The target is a methyltransferase small domain-containing protein from Methanobacterium.

Target sequence: MINYQGILIKTHESVPQPSLDTYFLLENLNIKRTDEILEIGTGAGLITVYCAQRTRNVVATDISEKSLRCSLANIIANRTYNTQLKKGELFESVENEKFDLIIFNLSQLLATSTDLNPEKLLTGFTKNVRDYLKPEGRFQVLVPGILASEDTVSTIEQNNFMVDLIPHDKSPTGDYIIKVDLKGDS

Starting nanobody, numbered sequentially along its chain: QVQLQESGGGLVQPGGSLRLSCSASGSLSDFYDVGWYRQALGKQRELVANIGNDGSTEYIDSVKGRFTISRDNAKNMVYLQMNSLKPEDTAVYFCNAVKVNEGDIYTPSEYWGQGTQVTVSS

The structures here are computed, so every effect on binding is a prediction and not a measurement.

The first variant makes the change Pro108Asn in the nanobody's CDR3, where the proline rests against the target's Tyr81. It is predicted to bind much worse, and the starting design remains the template. No reliable pose emerges, perhaps because a polar amide suits this greasy spot poorly.

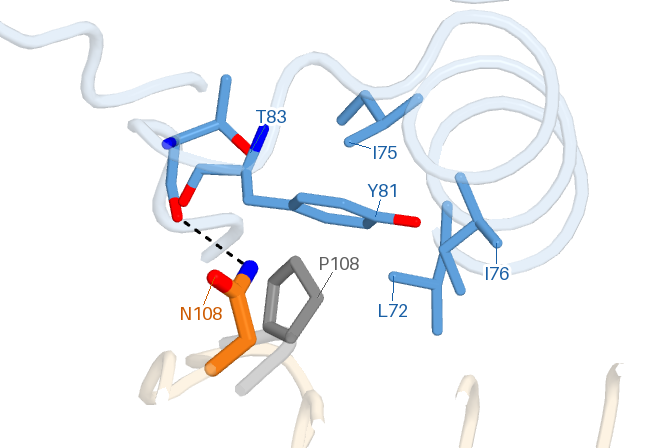
Pro108Asn beside the target's Leu72, Ile76 and Tyr81, with the old side chain gray, the new one orange and target residues blue. Here and below, any dashes link polar atoms that lie close in one sampled model; a bond that most other predictions lack is treated as absent in the text.

Pro108Glu replaces the same proline, and its contact with Tyr81, with an acid. The modelled interaction gets far weaker, with no dependable pose. Burying a charge among hydrophobic side chains is probably costly.

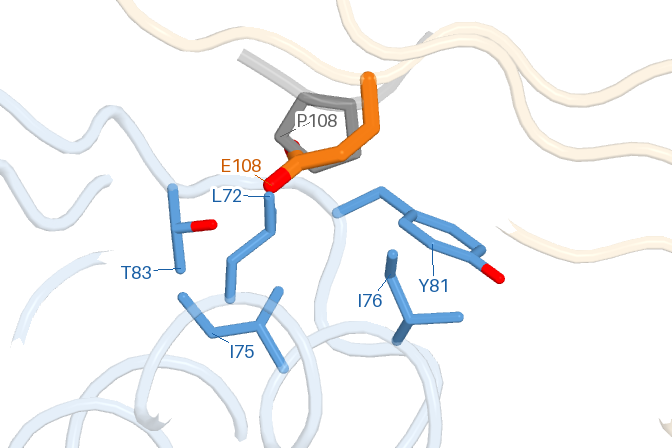
Pro108Glu near the target's Leu72, Ile76 and Tyr81.

Next, Asn50Trp in CDR2 is paired with Tyr106Val in CDR3. Asn50 only grazes the target's Arg79. Tyr106 hydrogen-bonds to the target's Glu65, packs on Leu68, Leu72 and Leu85, and pairs its backbone with that of Leu85. The variant is predicted to bind worse and is dropped. Its pose is uncertain, and either the added bulk or the lost tyrosine could be responsible.

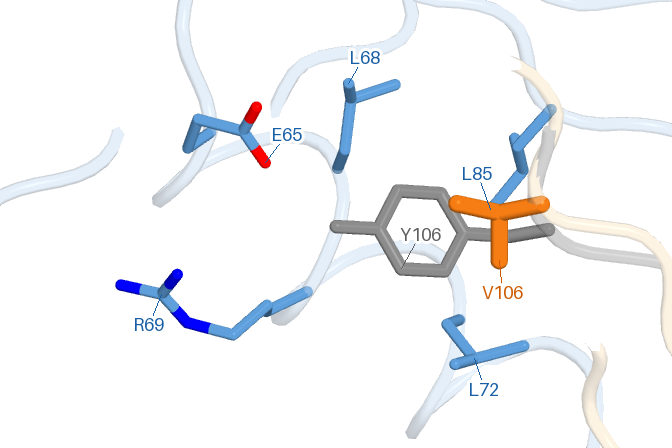
Tyr106Val with the target's Glu65, Leu68, Leu72 and Leu85.

Pro108Met puts a long, flexible side chain where the proline meets Tyr81. This variant is predicted to bind better and becomes the template. Met108 reaches the target's Leu72, Ile75, Ile76, Tyr81 and Thr83. Covering that largely hydrophobic patch seems to outweigh two losses: the backbone hydrogen bond from the binder's Asp104 to the target's Lys87, and Tyr106's contact with Leu72.

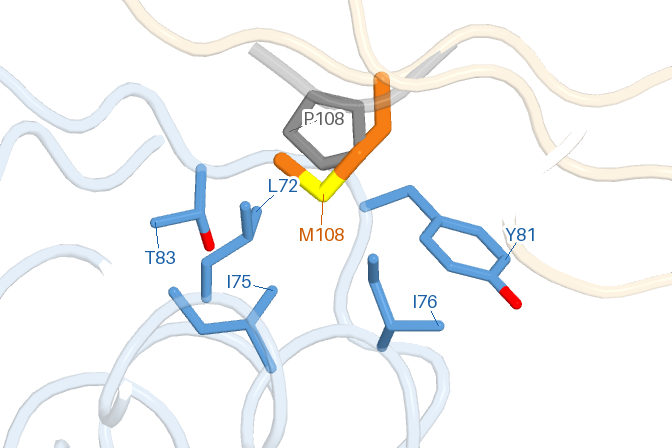
Pro108Met among the target's Leu72, Ile75, Ile76, Tyr81 and Thr83.

Ser29Ala alters a CDR1 residue that has no lasting contact with the target. Predicted binding is about the same, so the template stays. The alanine makes no steady contact either, which likely explains the indifference.

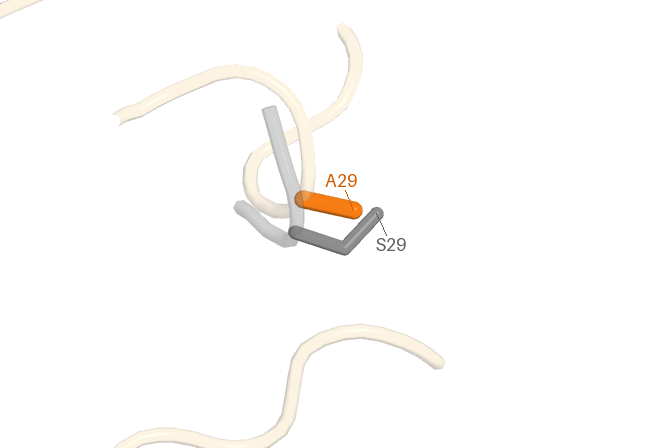
Ser29Ala, with no target residue close enough to draw.

Tyr106Asn and Met108Val come together, replacing the tyrosine that touches Glu65, Leu68 and Leu85 and the methionine on the hydrophobic patch. The modelled interaction gets much weaker, and no trustworthy pose is found. Both side chains shrink and one becomes more polar, but the pair cannot show which matters.

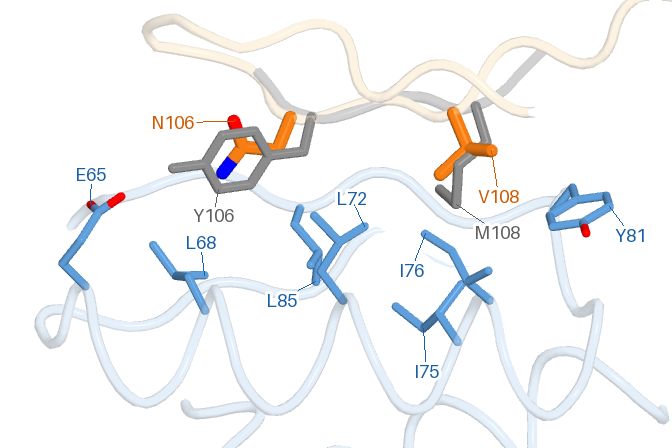
Tyr106Asn and Met108Val facing the target's Leu68, Leu72, Ile76, Tyr81 and Leu85.

Glu110Ser shortens a CDR3 residue that lies against the target's Tyr81. The variant is predicted to bind worse, so glutamate is kept. Serine still touches Tyr81, and the contacts offer no clear explanation, though lost reach or charge may contribute.

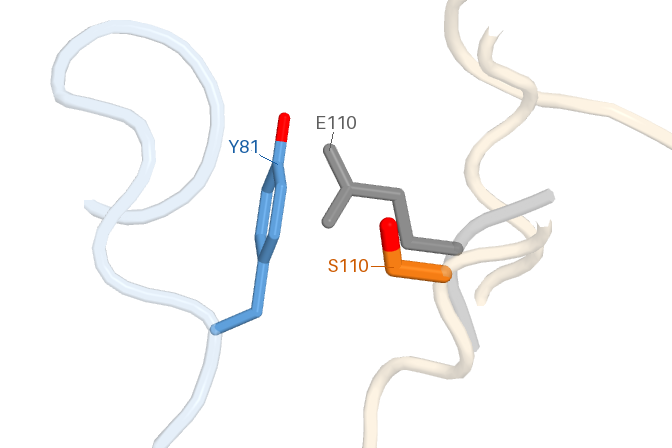
Glu110Ser next to the target's Tyr81.

Now Tyr106Asn is made alone, removing the ring that meets Glu65, Leu68 and Leu85. Predicted binding is far worse, again without a settled pose. This change is therefore enough for a large loss, leaving the effect of Met108Val unknown. A small amide is probably a poor partner for the target's leucines.

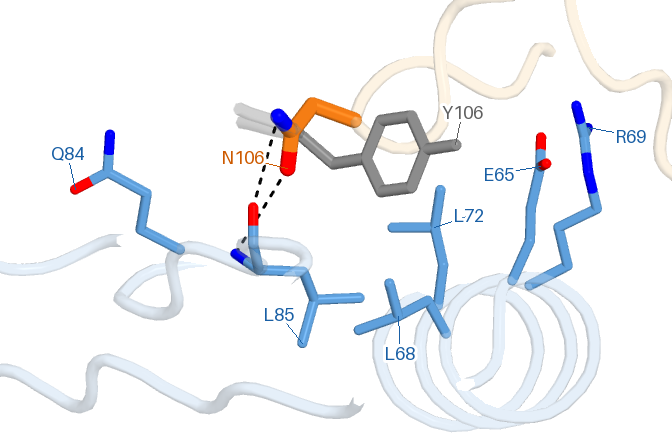
Tyr106Asn near the target's Glu65, Leu68, Leu72 and Leu85.

Tyr106Ile exchanges the same ring and its hydrogen bond to Glu65 for a branched hydrocarbon. The modelled interaction gets stronger, and this becomes the template. Ile106 packs on Leu72 and Leu85 and keeps the backbone bond to Leu85, while giving up Glu65 and Leu68. Isoleucine favors an extended backbone, so it may suit both the pairing with the target's strand and the neighboring leucines.

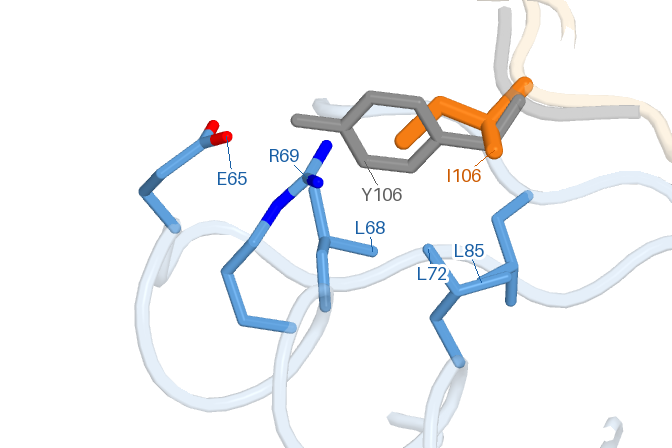
Tyr106Ile with the target's Glu65, Leu68, Leu72 and Leu85.

Glu58Tyr and Ile106Ala replace a CDR2 glutamate that forms a salt bridge with the target's Arg79 and the isoleucine on Leu72 and Leu85. The pair is predicted to bind much worse and is discarded. With no reliable pose, the lost charge, the new ring and the reduced packing are all possible causes.

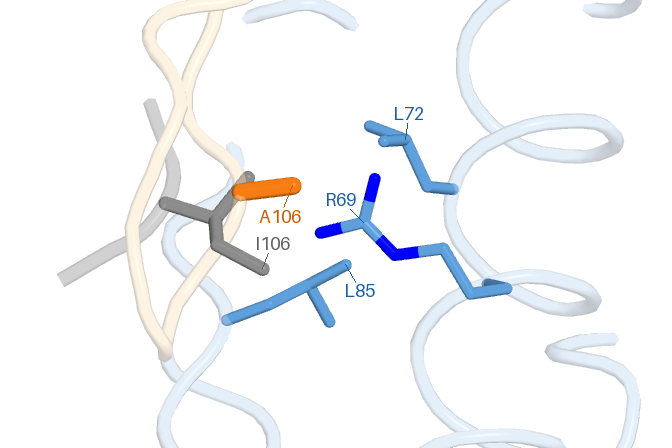
Ile106Ala by the target's Arg69, Leu72 and Leu85, with the variant laid onto the template's pose.

Another variant combines Tyr32Leu, at a CDR1 residue touching the target's Ile76, with Ile106Leu, at the contact with Leu72 and Leu85. The modelled interaction gets far weaker. Leu32 still meets Ile76, and the binder's Asn50 now packs on Arg79. Leu106 keeps its packing and backbone bond with Leu85 but misses Leu72. Side-chain shape at 106 may matter, although the loss of the ring at 32 could also be responsible.

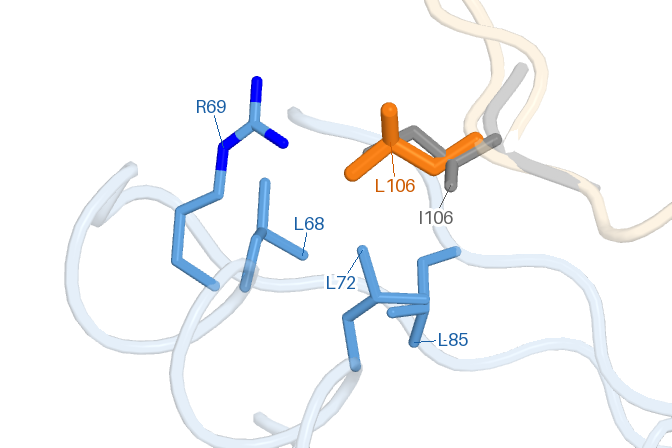
Ile106Leu near the target's Leu68, Leu72 and Leu85.

Asp33Tyr in CDR1 and Asp104Gly in CDR3 replace two peripheral acids, the first brushing Ile76 and Arg79, the second Leu85 and Lys86. This variant is predicted to bind worse and is set aside. Tyr33 packs on Ile76 and hydrogen-bonds to Arg79 and Tyr81, while Gly104 makes no steady contact. Arg79 also loses its salt bridge with the binder's Glu58 and its packing with the binder's Leu47. Those losses, or a floppier CDR3, may outweigh the new bonds.

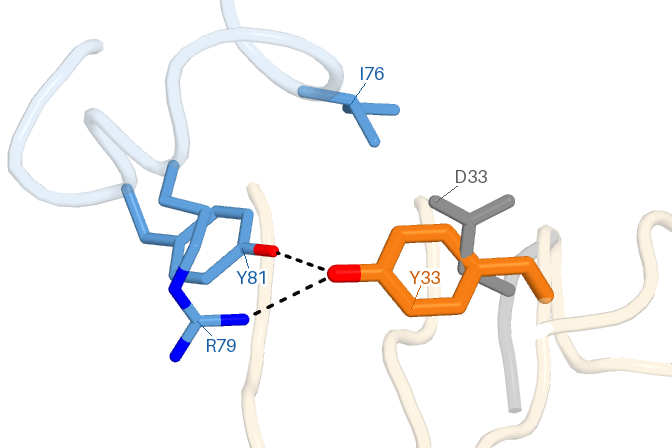
Asp33Tyr beside the target's Ile76, Arg79 and Tyr81.

Glu110Ser returns, now on the Ile106 template, where the glutamate still lies against Tyr81. Once more the modelled interaction gets weaker. Serine keeps that contact, but Leu47 slips off Arg79. The repeat suggests that glutamate's length or charge is useful here.

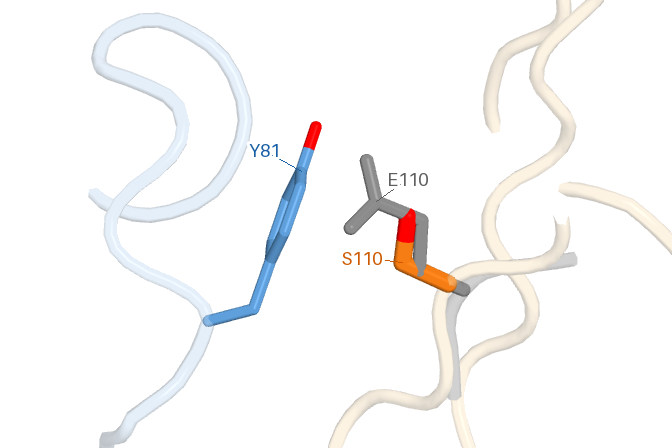
Glu110Ser and the target's Tyr81.

Ile106Glu places a charge where isoleucine packs on Leu72 and Leu85. It is predicted to bind far worse, and no convincing pose appears. As with asparagine, a polar group probably gains too little among leucines to repay the loss of its surrounding water.

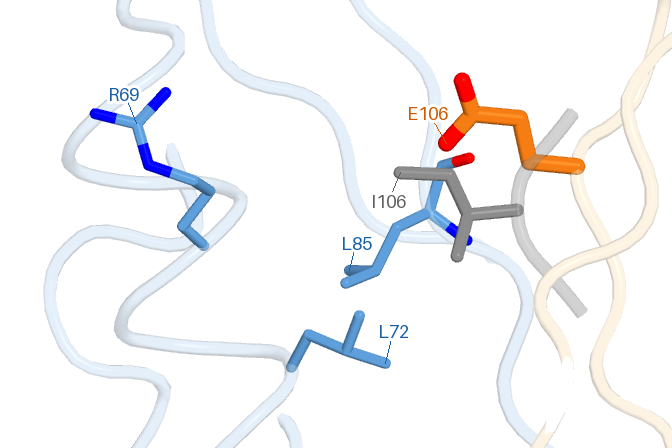
Ile106Glu near the target's Arg69, Leu72 and Leu85.

Phe31Leu changes a CDR1 residue with no steady target contact, while Met108Ala trims the side chain spanning Leu72, Ile75, Ile76, Tyr81 and Thr83. The variant is predicted to bind better, and both changes enter the template. Leu31 stays out of the interface, and Ala108 touches only Ile76 and Tyr81.

Elsewhere, the binder's Val98 gains a contact with Ile76, and Glu110 forms a salt bridge with Arg79. Leu47 and Glu58 let go of Arg79, and the salt bridge from the binder's Glu102 to the target's Arg69 is lost. A smaller residue at 108 may let CDR3 settle differently, but neither change is tested alone, so the credit cannot be divided.

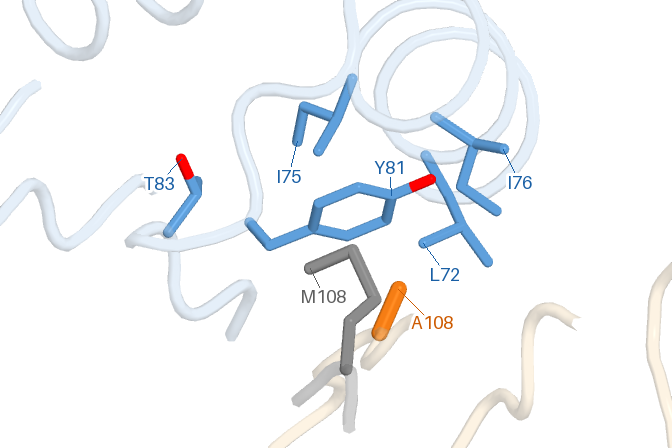
Met108Ala among the target's Leu72, Ile75, Ile76, Tyr81 and Thr83.

Ala108Gly removes the methyl group that touches Ile76 and Tyr81. The modelled interaction gets much weaker, and alanine stays. The pose becomes uncertain, probably because glycine offers no side chain to pack and also loosens the loop.

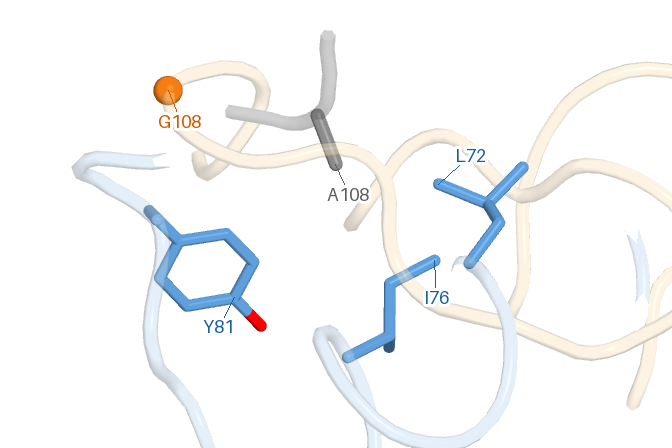
Ala108Gly by the target's Leu72, Ile76 and Tyr81, with the variant laid onto the template's pose.

Asp33Leu makes a residue that just skims Ile76 hydrophobic. Predicted binding is essentially unchanged, and the template keeps aspartate. Leucine likewise only skims Ile76, so it probably buries little. The binder's Tyr37 gains a contact with Arg79 and the Glu102 salt bridge to Arg69 returns, with no clear net benefit.

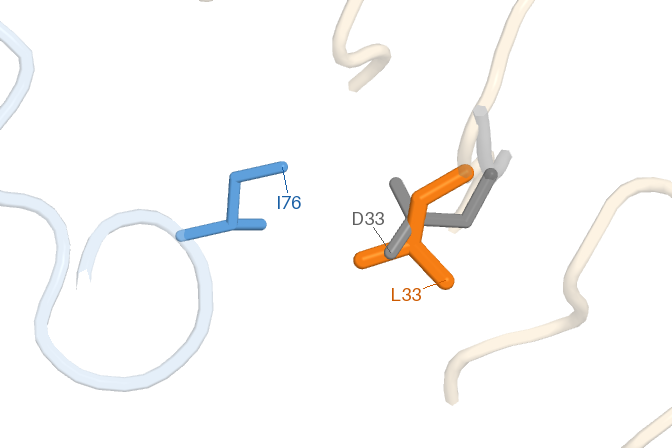
Asp33Leu next to the target's Ile76.

Thr107Val and Ala108Gly alter neighboring CDR3 residues, the threonine on the target's Gln84 and the alanine on Ile76 and Tyr81. The pair is predicted to bind much worse and is dropped. The nanobody adopts a different pose, with Val107 on the target's Tyr50 and Gly108 making no steady contact. Glycine alone already causes a large predicted loss, so this says little about valine.

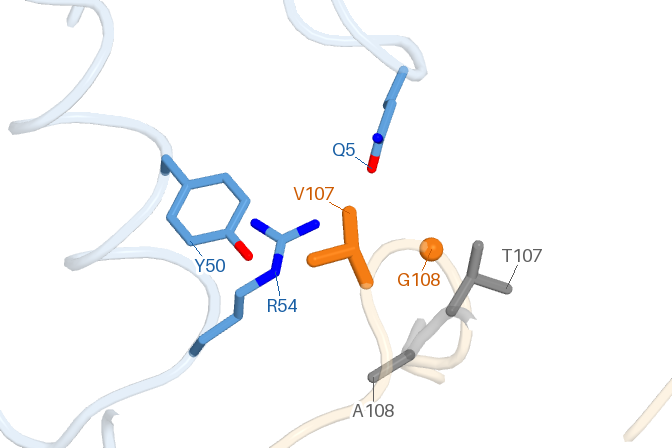
Thr107Val and Ala108Gly with the target's Gln5, Tyr50 and Arg54, the template laid onto the variant's pose.

The best design overall carries Phe31Leu, Tyr106Ile and Pro108Ala relative to the start. It is predicted to bind far better than the starting nanobody, with a confidently modelled interface.

Final sequence: QVQLQESGGGLVQPGGSLRLSCSASGSLSDLYDVGWYRQALGKQRELVANIGNDGSTEYIDSVKGRFTISRDNAKNMVYLQMNSLKPEDTAVYFCNAVKVNEGDIITASEYWGQGTQVTVSS

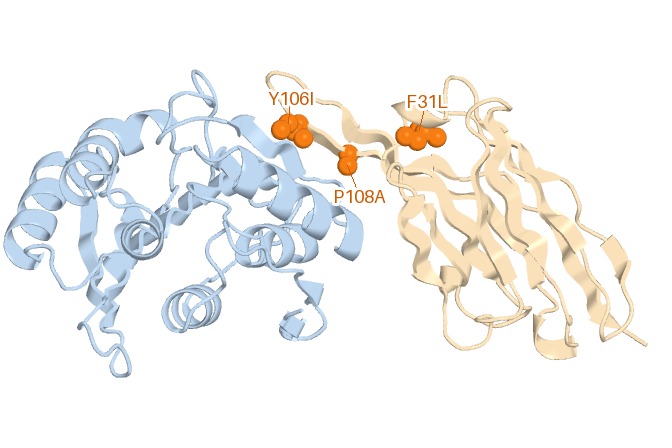
The final complex, with the target pale blue, the binder pale orange and side chains that differ from the start as orange spheres.

The predictions favor a binder whose CDR3 lies along the target's strand at Gln84 to Lys86 and covers the hydrophobic surface of Leu72, Ile76 and Tyr81. At binder position 106 they favor isoleucine, which packs on Leu72 and Leu85 while its backbone bonds to Leu85. Tyrosine is workable there, whereas valine, alanine and leucine appear only in unsuccessful pairs. Position 108 calls for a nonpolar side chain against Ile76 and Tyr81. Methionine improves on proline, and alanine serves in the best design alongside Leu31.

Around these two, the modelled interface keeps Tyr32 and Val98 on Ile76, Val100 on Leu72, and Ile105 and Thr107 along the strand. Glutamate is preferred to serine at 110, where it ends up packing on Tyr81 and pairing with Arg79. The single changes at 29 and 33 make little difference. What the predictions most clearly disfavor is asparagine or glutamate at either 106 or 108, and glycine at 108.